Interviewer: The target is a ParB/Sulfiredoxin domain-containing protein from Thermodesulfobacteriota: MLKKKSKLLSVNKNYVPSSDDDGDELYRNGIFVFNITKMIEYVCKHKDEIVLESIEVKAYRKGFSELTESHIDKTDVASPIILAEISPGRYNVINGNHRLEKAYRMEMEYITAYKLKPEQHMPFLTSLKAYHAYIEYWNSKIKDGIL

The starting binder is a nanobody: QVQLVESGGGLVQPGGSLRLSCAASGSFFSIADHGWYRQAPGKQRELVAHIDSDGSTNYADSVKGRFTISRDNAKNTVYLQMNSLKPEDTAVYYCNEGFNFGGGPPDNWDEDDISWGQGTQVTVSS

Structure prediction before any mutation:
């Protein structure tokens, strides 16, 4: 694995949060709400620009209690999951938790994932407040590492 | 680095009440998730209550209807109101603060994005 140097993020004054159109699926964690429908469309159209890697199933499986058992059986573990970089060098699963749980139960060591950098996933946040908060948090992690 | 300081623990009789407080020192309190966990002797740490940055709450079944998590963004403080206390509530209670951009309540203790307090003892005994 190549070690990448992370940089501070700057606020784009022209930033517009993703809309929440009828029928869109959202991924929620408090104020950090991503439009998953639009994110998947982006990934499908820009596969050549997005890092695709094998990742360790154990490292990303978090023992989620809100999974639907019937959905786990129906997932295709060959289909890549989606990770978003939440702080420098750290990624969370934002799409594919059922596939990850199935892979874990099958005792797979690795699963394939698209790894989105901040500039690739921030457009899909649905609020300006979340956008600013994310940048402040990211930058604080870089400053902590310097100290 | 966030520091978390729990207070309000102590000895109380069954049926009594306590209010735990958790004061946080960080700049990101209002956008973080917070939780209370407890650990009895010889047992694993377990979730008691969780509150996310938009105010949504989750509770362990064993405490539903008796315990209430809340927070005050102006004071950077999380509270656990514990009513109708039982001997089985005896434990060290820990608060945490996490930045969970894609998950629910934390269910392990070694997450790099989670800060923990040192704990406060609650003892429910006659």

Where does it sit?

Designer: Numbering each chain sequentially, it covers a hydrophobic target patch around Phe32, Ile86 and Tyr134, with Tyr27, Asn29 and Arg90 nearby. CDR3 makes most of the contacts, while CDR1 meets a helix and CDR2 the target's Gly30 loop. The structures are modelled, so read every binding effect as a prediction, not a measurement.

Interviewer: Suppose someone swaps in S56R+F101Y. Is that an upgrade for binding?

Designer: Yes, a predicted upgrade, and it becomes the reference that new variants build on. Tyr101 keeps phenylalanine's packing against target Phe32, Ile86 and Tyr134, adds Phe34 and Leu125, and hydrogen-bonds to His121. Arg56, unlike serine, reaches target Arg28, though their charges are alike. Tyrosine looks the likelier contributor, but neither mutation is isolated.

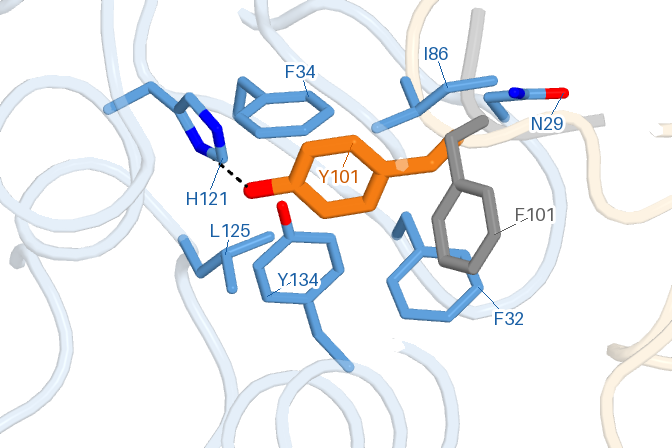
F101Y by target Phe32, His121 and Tyr134, with the old side chain gray, the new orange and target residues blue. These views use one predicted model apiece and draw its polar contacts as dashes; the text goes by what most predictions agree on, which may be fewer bonds.

Interviewer: Would R56Y hurt how this binder sticks?

Designer: No, it's predicted to have no real effect, so the reference stays. Tyrosine loses both the packing and the like-charge encounter with target Arg28, which may cancel out.

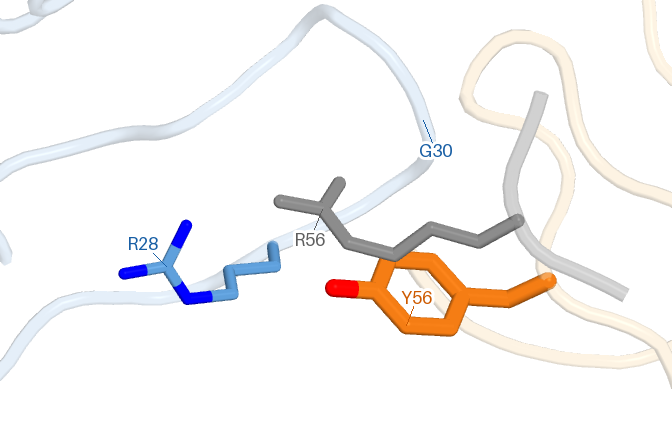
R56Y near target Arg28 and Gly30.

Interviewer: Assume P105N+E111W is introduced. Is binding predicted to drop?

Designer: Yes, it's predicted to drop. In the reference, Pro105 rests against target Phe64, and Glu111 forms a salt bridge with target Lys62. The variant can't be placed reliably, so I can only infer that losing the charge pair or proline's rigidity matters.

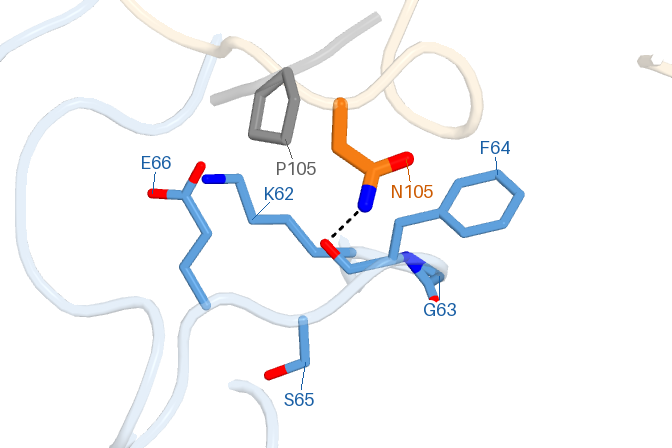
P105N near target Phe64 and Glu66.

Interviewer: How's binding affected by F28L+D33Y+R56K+Y101L?

Designer: Very negatively, in the prediction, with no dependable binding geometry. Leucines replace the Phe28 ring against target Tyr137 and the Tyr101 ring in the hydrophobic patch, removing the hydroxyl too. That is plausibly costly, but the changes near target Asn29 and Arg28 may contribute.

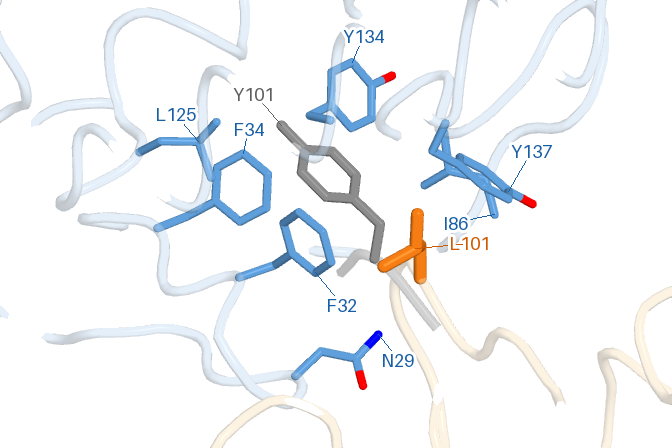
Y101L among target Phe32, Ile86 and Tyr134.

Interviewer: Would swapping in D112I be an upgrade?

Designer: No, more of a wash, as modelled. Asp112 has no stable partner in the reference, and isoleucine only grazes target Arg90, so little seems gained or lost. Aspartate stays.

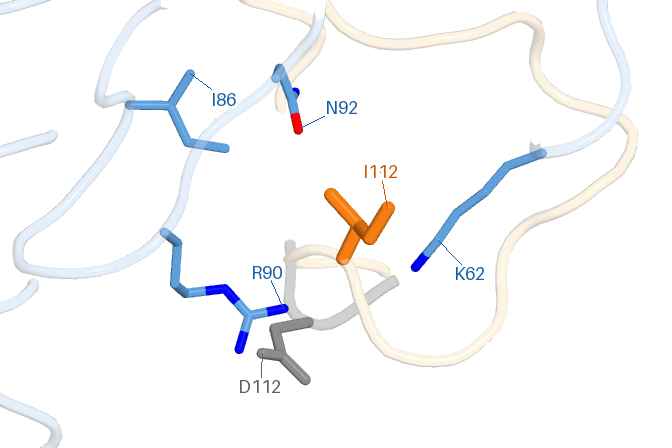
D112I near target Arg90.

Interviewer: Would D33F+S53A+G102Y+G103L hurt binding?

Designer: Yes, it's predicted to hurt badly, leaving the binder's position uncertain. Alanine lacks the Ser53 hydroxyl that bonds to target Ile31's backbone. Both glycines lie close to target Tyr27, Asn29 and Val93, where two bulky replacements may not fit.

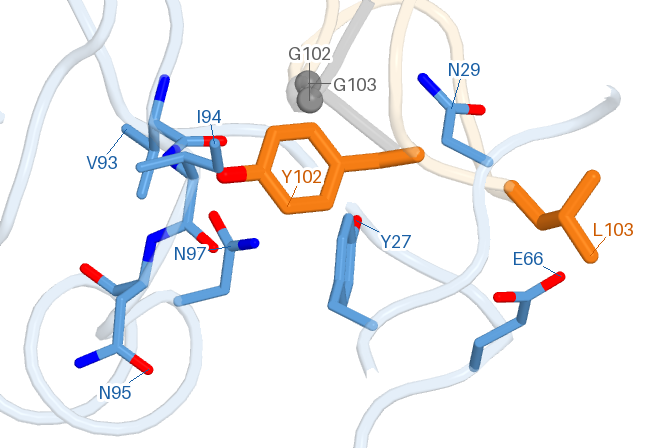
G102Y+G103L laid onto the reference pose, near target Tyr27, Asn29 and Val93.

Interviewer: Assume F28L+I31T+F99Y+G103E goes in. Does predicted binding drop?

Designer: Yes, steeply, and no trustworthy complex emerges. The binder's Phe28 and Ile31 shrink where they meet the target's helix, Phe99 gains a hydroxyl among target aromatics, and position 103 gains a charge near target Val93. Any of these could be responsible.

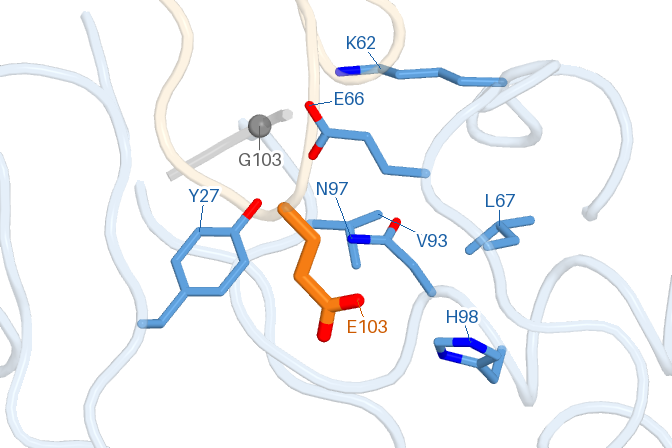
G103E laid onto the reference pose, near target Glu66 and Val93.

Interviewer: How's binding affected by S53V+Y101V+G102A+E111Y?

Designer: Negatively, by a large predicted margin. The variant gives up the side chains that bond to target Ile31, His121 and Lys62, and adds a methyl at the binder's Gly102. Its placement is unresolved, so lost bonds and poorer filling of the patch are only inferences.

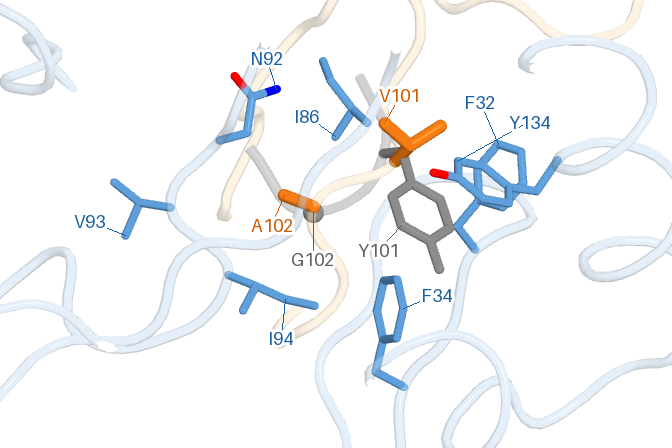
Y101V+G102A laid onto the reference pose, near target Phe32, Phe34 and Ile94.

Interviewer: Suppose someone tries D52L+S53D+G103R+D113G. An upgrade?

Designer: No, a major predicted downgrade, without a reliable pose. In the reference, Asp52 and Ser53 meet target Gly30 and Ile31, while Asp113 bonds to target Ser87, Tyr137 and Lys141. Disturbing both areas could explain it, as could putting arginine in a glycine's space.

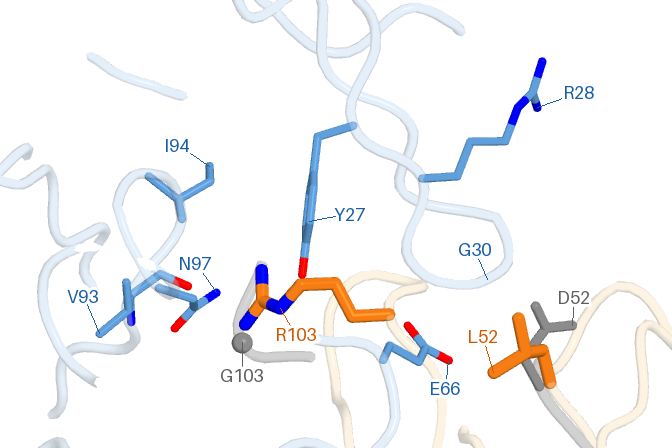
G103R+D52L laid onto the reference pose, near target Gly30, Glu66 and Val93.

Interviewer: Would W109Y hurt how it sticks?

Designer: No, no real effect is expected, and the reference holds. Tryptophan leans on target Lys62 and tyrosine finds no lasting partner, suggesting that contact is dispensable.

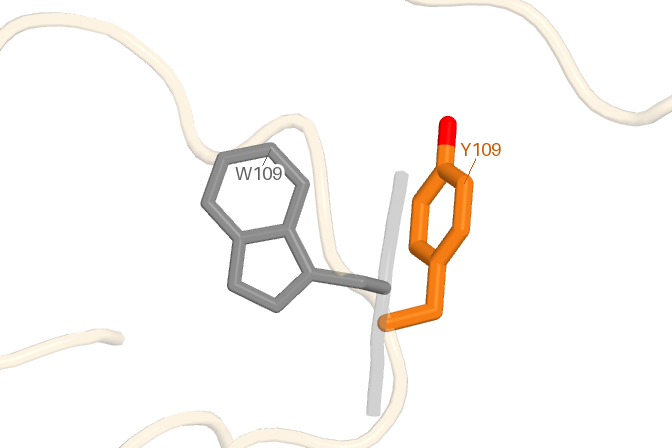
W109Y, with the old binder laid onto the new pose and no target residue close enough to draw.

Interviewer: With F28L+N100S+Y101D+D112S, is binding predicted to drop?

Designer: Yes, sharply. Aspartate would put a charge into the hydrophobic patch that Tyr101 fills, which is usually costly. But the pose is uncertain, and Phe28's packing on the helix and Asn100's on target Asn29 may suffer too.

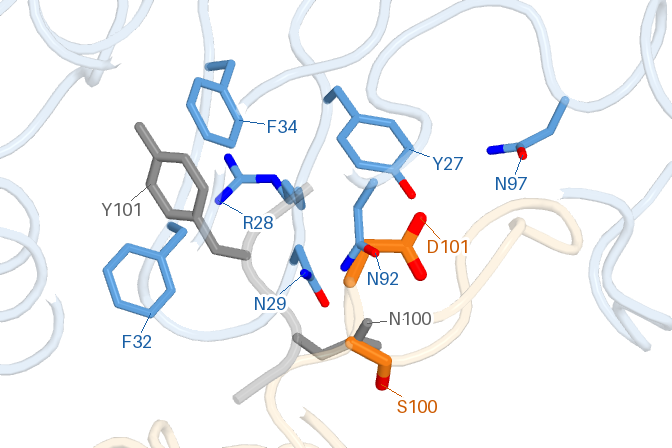
Y101D+N100S laid onto the reference pose, near target Asn29, Phe32 and Phe34.

Interviewer: How's binding affected by D54R+W109Y?

Designer: Negatively, the prediction says, with no clear pose. W109Y alone is neutral, which points toward D54R. Asp54 sits against target Gly30 and Ile31, where arginine might be crowded or repelled by target Arg28.

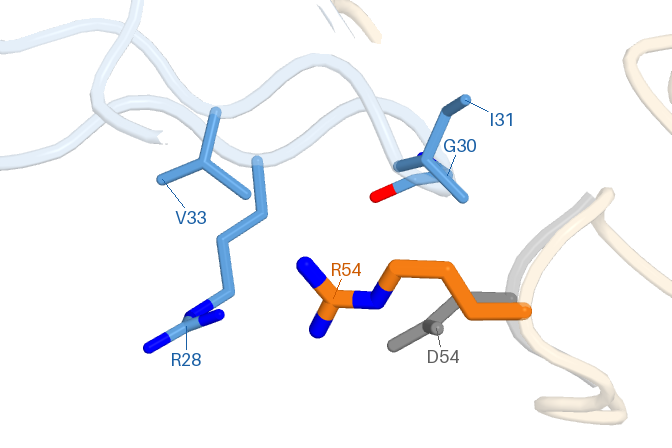
D54R laid onto the reference pose, near target Arg28, Gly30 and Ile31.

Interviewer: Suppose someone swaps in I31K+G103M+P105I+D112E. Is that an upgrade?

Designer: Yes, a predicted upgrade, and the new reference. Lys31 keeps isoleucine's packing on target Ile31 and Ala133 and adds a salt bridge to Glu136. Where glycine made only light contact, Met103 packs against target Asn92 and makes a backbone hydrogen bond to Asn29. Glu112, longer than the unpartnered aspartate, pairs with target Arg90. Ile105 only brushes target Phe64, where proline packed. The added bonds may outweigh that loss, but no single mutation earns the credit.

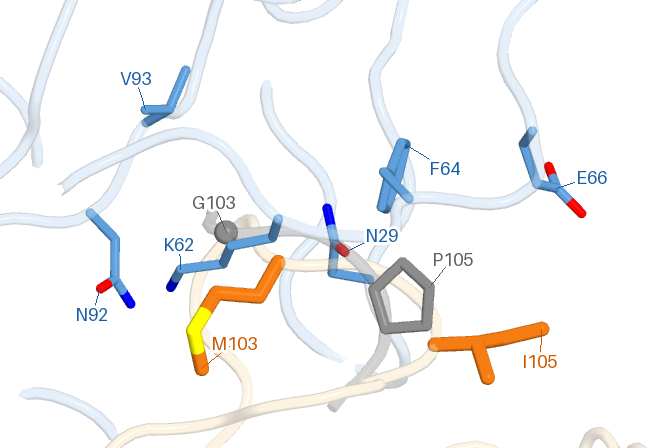
G103M+P105I near target Asn29, Phe64 and Asn92.

Interviewer: Would D54E hurt binding?

Designer: Yes, it's predicted to hurt, so Asp54 stays. Glutamate keeps the charge and the contact with target Gly30, and also touches target Ile31. The contacts don't explain the loss.

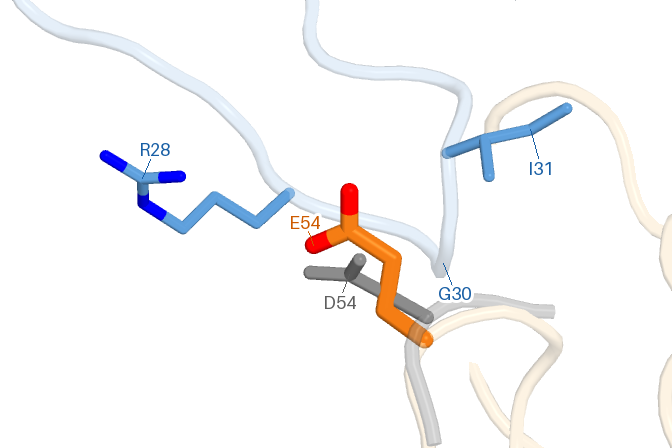
D54E near target Arg28, Gly30 and Ile31.

Interviewer: Assume N108E is introduced. Is binding predicted to drop?

Designer: No, it's predicted to rise greatly, making this the reference. Asparagine has no consistent contact, whereas glutamate skims target Arg61, Lys62 and Gly63. The binder's Gly102 also gains a backbone hydrogen bond to target Asn29. Attraction to that positive loop is plausible, though such light contacts hardly account for the size of the gain.

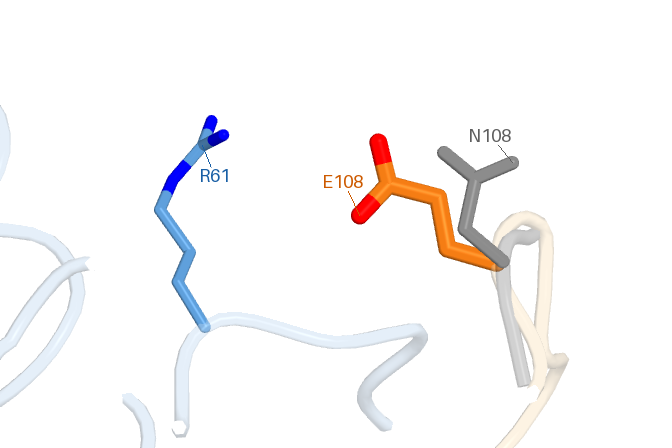
N108E near target Arg61.

Interviewer: Which design comes out best overall?

Designer: The one carrying I31K+S56R+F101Y+G103M+P105I+N108E+D112E, predicted to bind far better than the start, with a confidently modelled interface: QVQLVESGGGLVQPGGSLRLSCAASGSFFSKADHGWYRQAPGKQRELVAHIDSDGRTNYADSVKGRFTISRDNAKNTVYLQMNSLKPEDTAVYYCNEGFNYGMGIPDEWDEEDISWGQGTQVTVSS

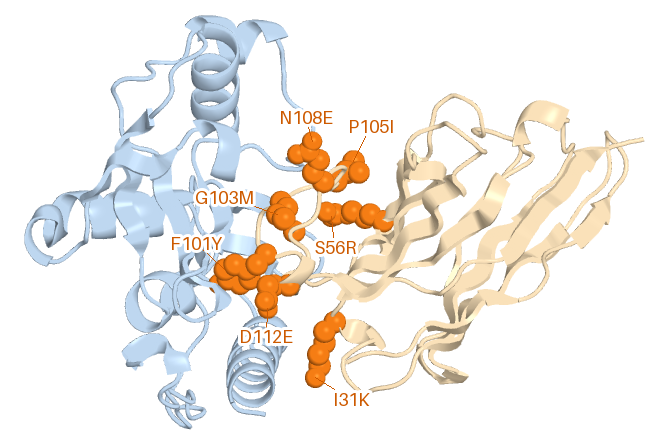
The final complex, with the target pale blue, the binder pale orange and side chains that differ from the start as orange spheres.

Interviewer: So what does this target want from a binder?

Designer: The predictions favor an aromatic core: Tyr101 filling the hydrophobic patch and bonding to target His121, with Phe99 and Phe28 against target Tyr137. Beside it, Gly102 and Met103 supply backbone hydrogen bonds, while Ser53's hydroxyl and the short Asp54 suit the target's Gly30 loop.

Around that core, they favor complementary charges: Lys31 by target Glu136, Glu108 near target Arg61 and Lys62, and acidic residues at binder positions 110, 112 and 113 around target Arg90. Of these preferences, only Glu108 and Asp54 rest on single mutations. Positions 56, 109 and 112 each tolerate a swap.

They argue against longer side chains at 54 and against replacing Pro105 and Glu111 together with asparagine and tryptophan. More tentatively, since these changes come only in groups, they disfavor losing the rings at 28 and 101, replacing Ser53 or enlarging Gly102.